# Reading a nanobody's interface with FlgN

The target, FlgN protein from Proteinivoraceae: MREIYIKKMAENLKEQTKGYKELLKYSEEKRAALVLAKMEALDSIIQQEEELIKKLGAFELERLEIQKNLANALNIPHEDLRWENLKNILKKEEQQHLQGITEELRKVIEKIADVNALNKKLLDQSLKMVQLSLNTIAGEEEKIYSKTPKPKGKGGSFLDIKA

The starting nanobody, numbered sequentially along its chain: QVQLQESGGGLVQAGGSLRLSCAAAGRTFSFFTRGWFRQAPGKEREFVGTMILEDGGTYYADSVKGRFIISRDNAKNTVYLQMNSLKPEDTAVYYCAASAMGTYDEPLYLYWGQGTQVTVSS

Predicted structure:
């Protein structure tokens, strides 16, 4: 029984990895479109990204169902089987099998996070240029519209993930 | 692009309360999780708490357990962080983030808000 659910978990996580590799591709295409200021291409890429995120959410819902079934087979509470805690309940062989799959998935997601952080910075710069142009056209009695401090959160903290 | 917008930050005296809001703007899907992180001056950004939107389950960092409460308004696609019994060490920029995975690891959060400043005076 547990072996069936561990196999299903491995299959689900492999499918999620394929989906996240696709998402990485869209994130990189978004960056190229931002650099080239191709706004029509950007909107099309965003629509594809949104559909893929919906698909990934469905896989994650499936993963939680598999995790619930595994928890029941192991006689442990469902809440303890969030992905980050799964290793604590597996046999050594099972840990090694799933760890290889999840390390690949984690690496892909971390790459997406880095590209997304860059994309956000590029978009913010484009919005500042538009804001500056509007201020110039409307006069300059006022300065930059936002006074809120916005420290730059960087994906550098993803290096804190210990394998 | 998914855009997350934090609001509700400000200055508050120690022992006081604040409620932060995180609205998803634009074209938004249900993400699997909505989380809160914070960054104090000169420190690394740290996890505060998260909610799995499917079932409303919450998880909190030990430093805020019992004082901070995450809730949501499904109709507005908005998640809240109720911060009670605030301490000067809670002073930070607070960020809302979203992930398609059930996780509390910061690198697995793909979409981030701009942040809102919370300052707790002595």
């Amino acid at each position: 029984m547990r072996e069936i659910y561990i196999k299903k978990m491995a299959e689900n996580l492999k499918e999620q990895t394929k989906g996240y590799k696709e998402l990485l591709k869209y994130s990189e295409e978004k960056r190229a479109a931002l650099v080239l200021a191709k706004m029509e291409a950007l909107d099309s890429i965003i629509q594809q990204e949104e559909e893929l995120i919906k698909k990934l959410g469905a896989f994650e819902l499936e993963r939680l169902e598999i995790q619930k079934n595994l928890a029941n087979a192991l006689n442990i509470p469902h809440e303890d089987l969030r992905w980050e805690n799964l290793k604590n309940i597996l046999k050594k062989e099972e840990q090694q099998h799933l760890q290889g799959i999840t390390e690949e998935l984690r690496k892909v997601i971390e790459k997406i996070a880095d590209v997304n952080a860059l994309n956000k910075k590029l978009l913010d710069q484009s919005l500042k240029m538009v804001q500056l142009s509007l201020n110039t056209i409307a006069g300059e009695e006022e300065k930059i519209y936002s006074k809120t401090p916005k420290p730059k959160g960087k994906g550098g903290s993803f290096l804190d993930i210990k394998a | 692009q998914v855009q997350l917008q934090e609001s509700g930050g400000g200055l508050v005296q120690a022992g006081g309360s604040l409620r932060l809001s995180c609205a998803a703007a634009g074209r938004t899907f249900s993400f699997f999780t909505r989380g809160w992180f914070r960054q104090a001056p000169g420190k690394e950004r740290e996890f505060v708490g998260t909610m799995i939107l499917e079932d409303g389950g919450t998880y909190y960092a030990d430093s805020v357990k019992g004082r901070f409460i995450i809730s949501r308004d499904n109709a507005k696609n908005t998640v809240y962080l109720q911060m009670n019994s605030l301490k000067p060490e809670d002073t930070a920029v607070y960020y809302c983030a979203a992930s398609a995975m059930g996780t509390y690891d910061e690198p697995l959060y793909l979409y981030w808000g701009q942040g809102t400043q919370v300052t707790v005076s002595s």

All structures and outcomes here come from computation rather than experiment.

## CDR3 and CDR1 against the target's helices

Q: L110V changes a CDR3 leucine that touches the target's Ile109, Ile112 and Ala113 and makes a backbone hydrogen bond to its Asn116. Is binding expected to be weaker than at the start?

A: Yes, it is expected to be much weaker. The candidate cannot be placed reliably on the target. Valine may be too short to reach this hydrophobic patch.

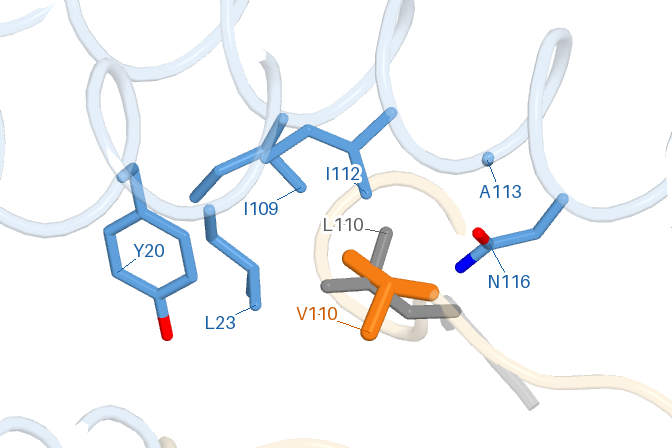
L110V, with the old side chain gray, the new one orange, and target residues including Ile109, Ile112 and Asn116 blue. Here and below, any dashes link polar atoms that lie close in one sampled model; the discussion ignores those that don't recur across predictions.

Q: In CDR1, Phe29 rests against the target's Glu50. What happens to binding with F29K?

A: It is predicted to fall sharply. Lysine beside glutamate might look attractive, but no dependable binding arrangement emerges, so contacts cannot explain the loss.

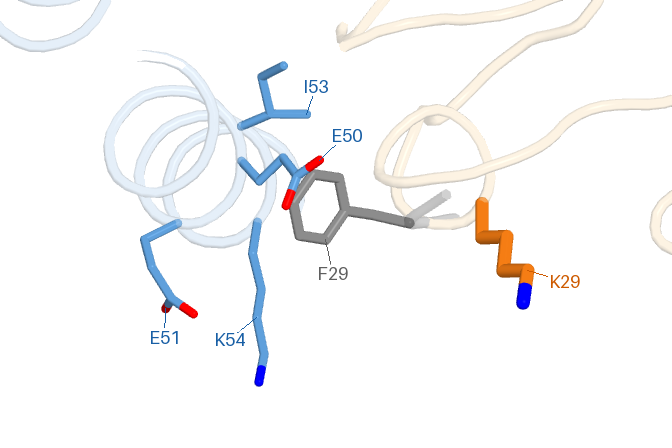
F29K, laid onto the earlier design's pose, near target Glu50, Ile53 and Lys54.

Q: CDR3's Ala100 only grazes the target's Tyr20 and Glu60. Can you tell how binding shifts, if at all, with A100L?

A: Predicted binding shifts upward, and this candidate becomes the running best. Leu100 meets the target's Tyr20, Ile53 and Leu56, probably filling hydrophobic space that alanine leaves empty. The binder also repositions, so that its Thr28 touches target Glu50 and its Phe29 no longer does.

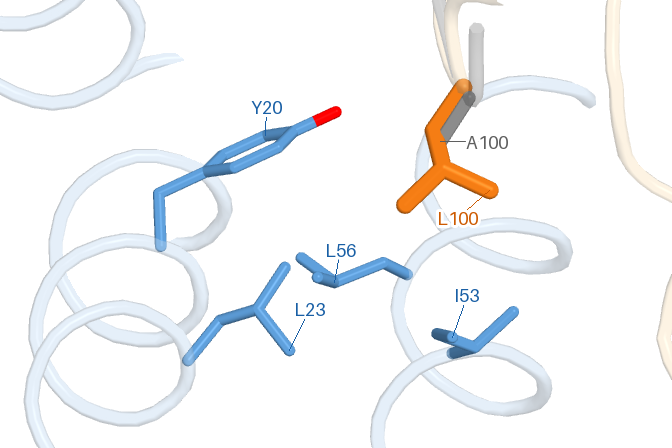
A100L among target Tyr20, Leu23, Ile53 and Leu56.

Q: In CDR3, Met101 touches the target's Glu60 and Leu105, while binder Asp105 forms a salt bridge with target Arg106. Does combining M101A and D105Q weaken the predicted interaction?

A: Yes, the modelled interaction weakens greatly, and the binder's placement becomes uncertain. Lost hydrophobic bulk, the lost charge pair, or both could be responsible.

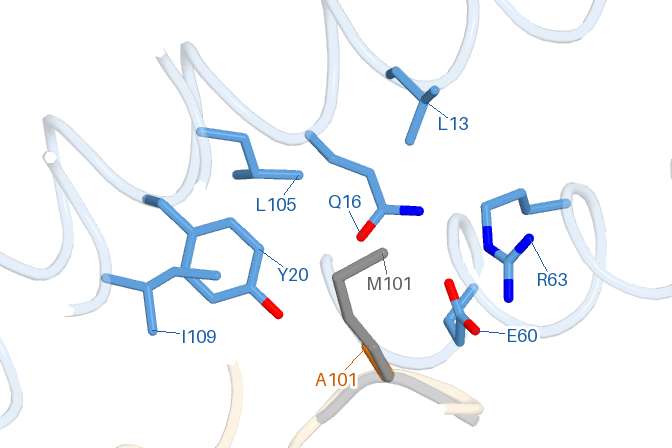
M101A, laid onto the earlier design's pose, near target Glu60, Leu105 and Ile109.

Q: M101L changes the same methionine, and P107G replaces a CDR3 proline lying against the target's Arg106 and Glu110. Is this candidate predicted to bind less well than the running best?

A: No, it is predicted to bind better, and both changes join A100L in the running best. Leu101 keeps contact with target Glu60 and reaches target Trp83, which binder Leu108 now touches too. Gly107 makes little contact. Leucine may fit well against the aromatic ring, or glycine may let the loop settle, but neither change is tested alone.

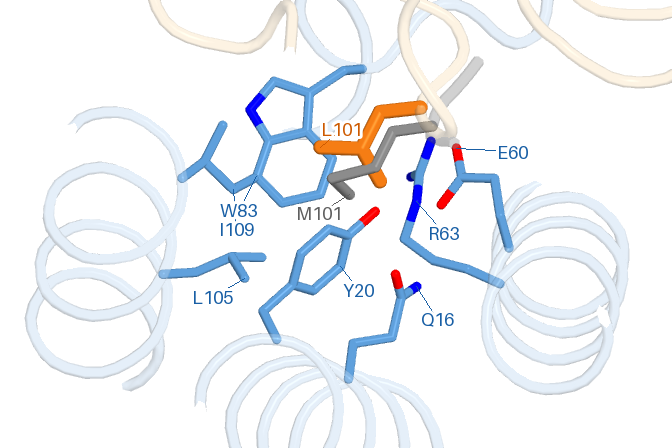
M101L with target residues including Glu60, Trp83 and Leu105.

## Around the target's Glu50 and Ile53

Q: CDR1's Arg27 forms a salt bridge with target Glu50, and CDR3's Thr103 hydrogen-bonds to target Glu84. What happens to binding with R27Y and T103N together?

A: It is predicted to go down. Tyr27 lies along the target's Glu50, Ile53 and Lys54 but offers no positive charge. Asn103 loses the hydrogen bond and only brushes target Arg82 and Trp83. The backbone bond between binder Gly102 and target Trp83 also disappears. Either change could be costly, since each gives up a polar link.

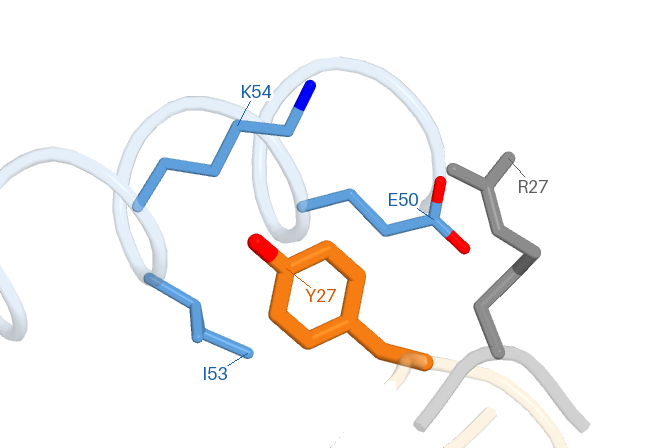
R27Y beside target Glu50, Ile53 and Lys54.

Q: The binder's Phe29 has no lasting target contact in the running best. How does binding shift, if at all, with F29Y?

A: Computed binding shifts downward. Tyr29 finds no steady partner either. Elsewhere, binder Glu54 gains contact with target Leu61, but CDR2's Ile52 and Tyr59 leave the target loop carrying Asp80 and Arg82. Local contacts do not explain this, though the added hydroxyl might alter how CDR1 sits.

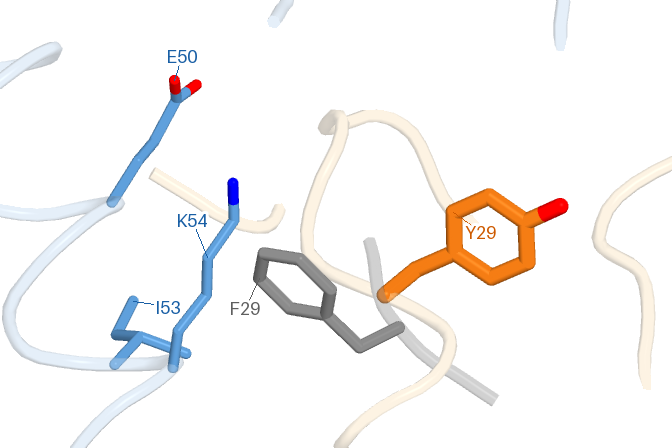
F29Y with target Glu50, Ile53 and Lys54.

Q: The binder's Leu100 nestles against target Tyr20, Ile53 and Leu56. Does L100V weaken the modelled interaction?

A: Yes, the predicted interaction is far weaker. Of those partners, Val100 keeps only Leu56, and a new hydrogen bond from binder Tyr111 to target Glu49 does not compensate. Since alanine and valine both fare worse than leucine, this site appears to need reach as well as hydrophobicity.

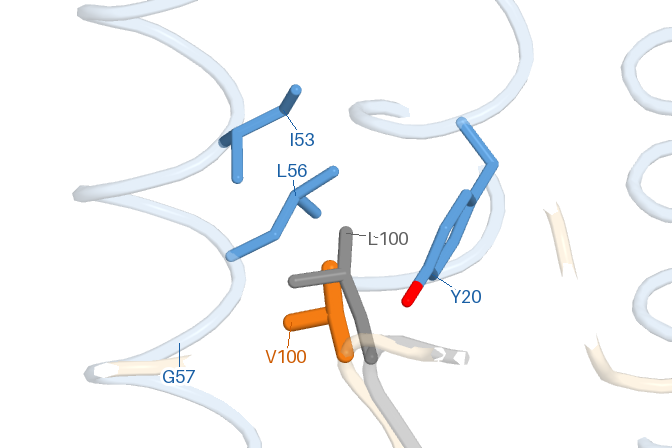
L100V among target Tyr20, Ile53, Leu56 and Gly57.

## The base of CDR3 and the target's Asn116

Q: CDR3's Tyr111 leans on target Asn116. Is the Y111N candidate expected to bind less well than the running best?

A: Yes, it is expected to bind far less well. Asn111 holds no steady contact, the binder moves, and its Arg27 loses the salt bridge to target Glu50. The large ring may help set the orientation of the whole nanobody.

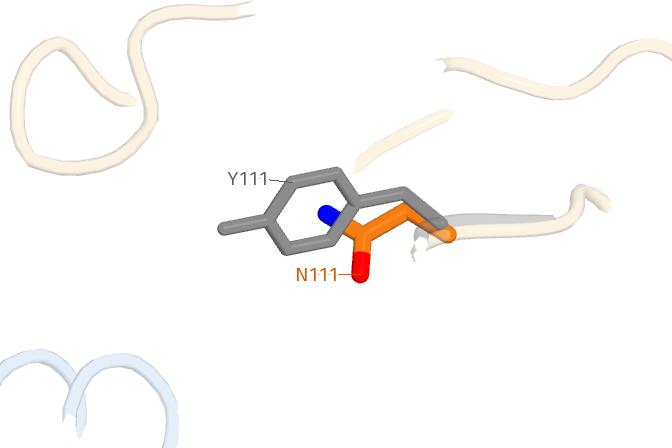
Y111N, with the old binder laid onto the new pose and no target residue close enough to draw.

Q: CDR2's Tyr59 touches target Asp80 and Arg82. What happens when Y59W accompanies Y111N, which again replaces the tyrosine against target Asn116?

A: Predicted binding drops far below the running best. Trp59 keeps only target Arg82, Asn111 scarcely reaches target Asn116, and the displaced binder loses the hydrogen bond from its Gln1 to target Lys30. Y111N is already damaging alone, so we learn only that the larger ring at 59 does not rescue it.

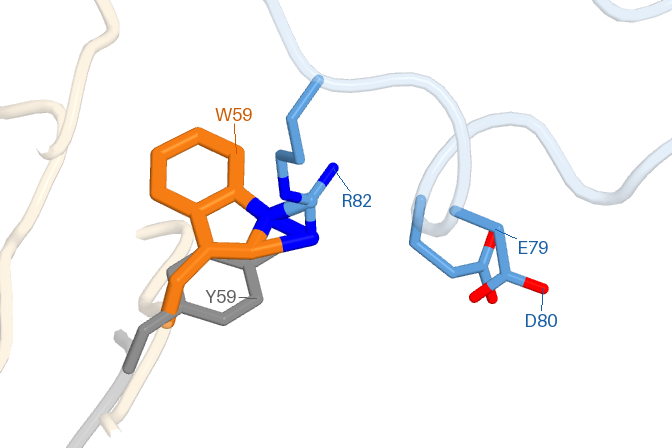
Y59W beside target Glu79, Asp80 and Arg82.

Q: Y111A puts a methyl side chain in place of that same ring against target Asn116. Can you tell whether binding shifts, and which way?

A: It shifts downward in the prediction, though less than with asparagine. Ala111 makes only faint contact with target Asn116, and neighbouring binder Leu110 comes away from target Ile109 and Ile112. This again suggests that tyrosine supports contacts beyond its own.

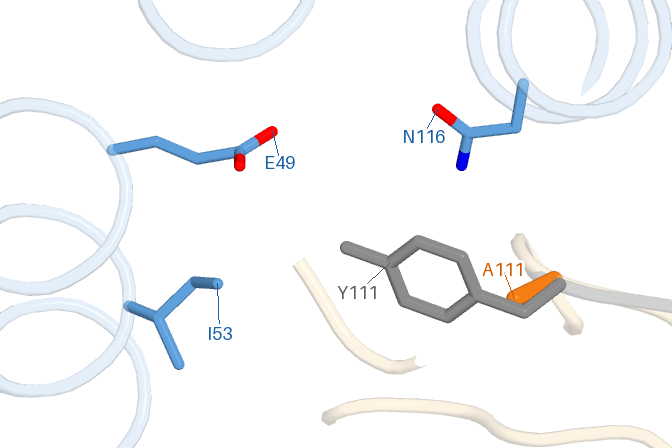
Y111A with target Glu49, Ile53 and Asn116.

Q: The binder's Leu110 now sits against target Tyr20, Ile109 and Ile112. It also makes a backbone hydrogen bond to target Asn116, which binder Tyr111 touches. Does L110T with Y111H weaken the computed interaction?

A: Yes, the modelled interaction weakens severely, leaving no trustworthy placement. Threonine is short and branched like the valine tried earlier, and histidine is smaller and more polar than tyrosine. Either could account for the loss.

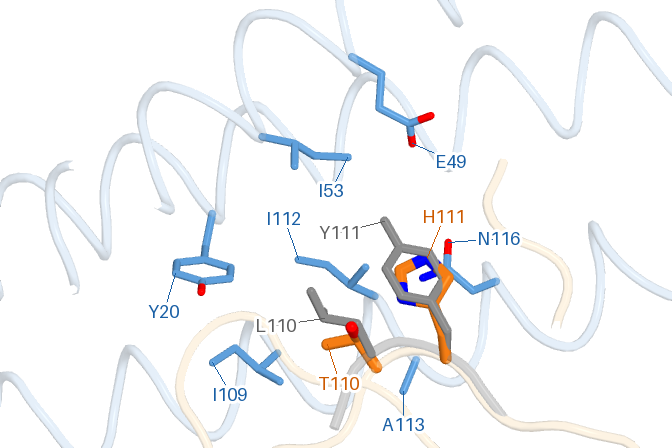
L110T and Y111H, laid onto the earlier design's pose, near target Tyr20, Ile109, Ile112 and Asn116.

## The target's Trp83 and the binder's CDR1

Q: CDR3's Leu108 lies against target Trp83 and Arg106. Is the L108Q candidate predicted to bind less well than the running best?

A: Yes, its predicted binding is far weaker. Gln108 merely skims target Ile109, the binder shifts, and its Gly102 loses the backbone bond to target Trp83. A polar amide probably suits the ring and arginine's hydrocarbon stem less well than leucine does.

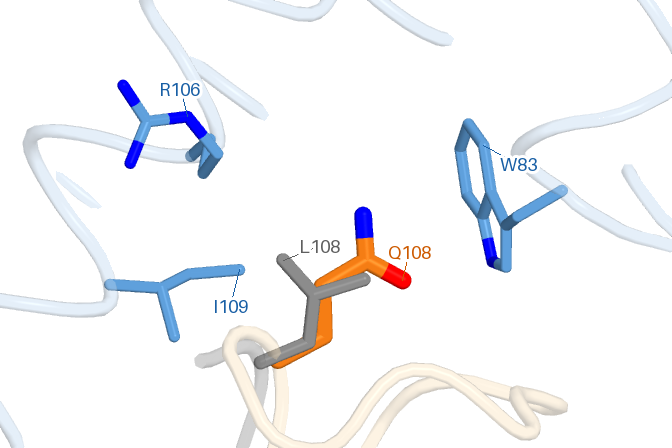
L108Q beside target Trp83, Arg106 and Ile109.

Q: The binder's Phe29 still lacks a stable target partner. What happens to binding with F29S?

A: It is expected to decline. Ser29 also makes no steady contact, binder Phe32 moves from target Ile53 to target Glu60 and Leu61, and CDR2 loses contacts. Since lysine and tyrosine also fare poorly here, phenylalanine may help shape CDR1.

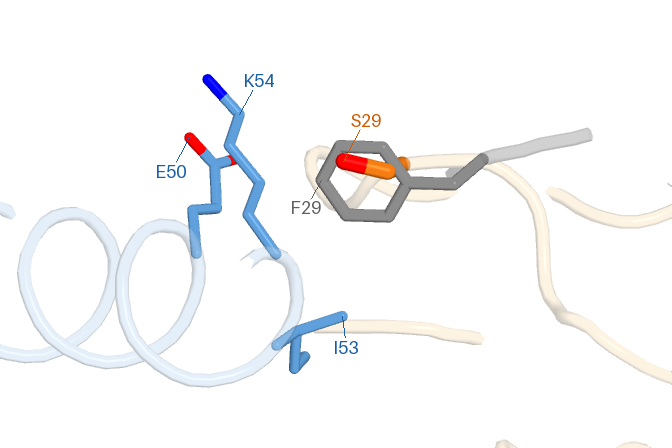
F29S with target Glu50, Ile53 and Lys54.

Q: F29V replaces that same phenylalanine, while L108E replaces the leucine against target Trp83 and Arg106. How does binding shift, if at all?

A: Predicted binding shifts downward, so neither change is kept. Val29 has no regular contact, Glu108 touches target Ile109 instead, and the repositioned binder's Leu101 leaves target Trp83. Both changes may contribute. The contacts do not explain why this pair costs less than L108Q alone.

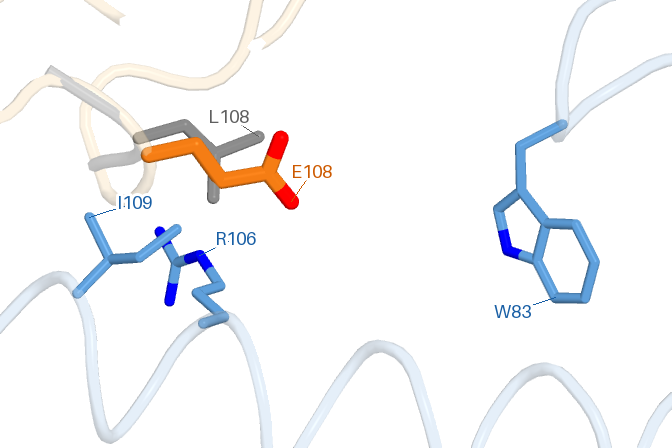
L108E beside target Trp83, Arg106 and Ile109.

## The interface as a whole

The best design carries A100L, M101L and P107G and is predicted to bind far better than the start, with a confidently modelled interface.

Its sequence: QVQLQESGGGLVQAGGSLRLSCAAAGRTFSFFTRGWFRQAPGKEREFVGTMILEDGGTYYADSVKGRFIISRDNAKNTVYLQMNSLKPEDTAVYYCAASLLGTYDEGLYLYWGQGTQVTVSS

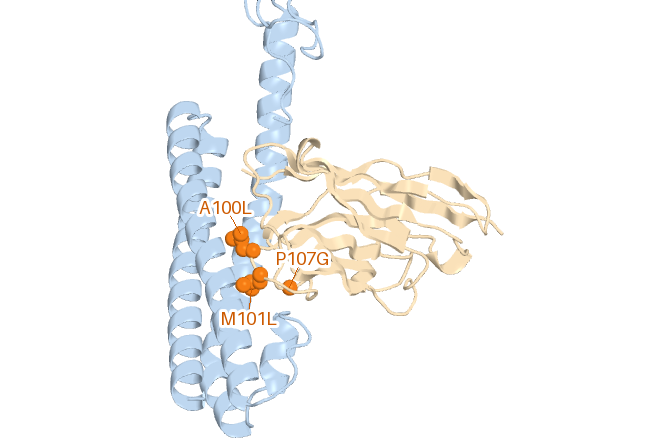
The final complex, with the target pale blue, the binder pale orange, and the changes A100L, M101L and P107G marked by orange spheres.

The predictions favor a CDR3 that lays leucines along FlgN's helices. Binder Leu100 reaches target Tyr20, Ile53 and Leu56, binder Leu110 covers target Tyr20, Ile109 and Ile112, and binder Leu101 and Leu108 meet target Trp83. The binder's Leu101 and Gly107 are supported only as a pair.

Around this core, the favored design keeps polar links: salt bridges from binder Arg27 to target Glu50 and from binder Asp105 to target Arg106, and a hydrogen bond from binder Thr103 to target Glu84. None of these side chains is tested alone. Candidates predicted to bind less well often lose the backbone bond from binder Gly102 to target Trp83, or CDR2's hold on target Asp80 and Arg82.

The predictions also favor keeping the binder's aromatic Phe29 and Tyr111, despite little or no direct contact. They argue against short side chains at binder positions 100 and 110, and against polar ones at 108.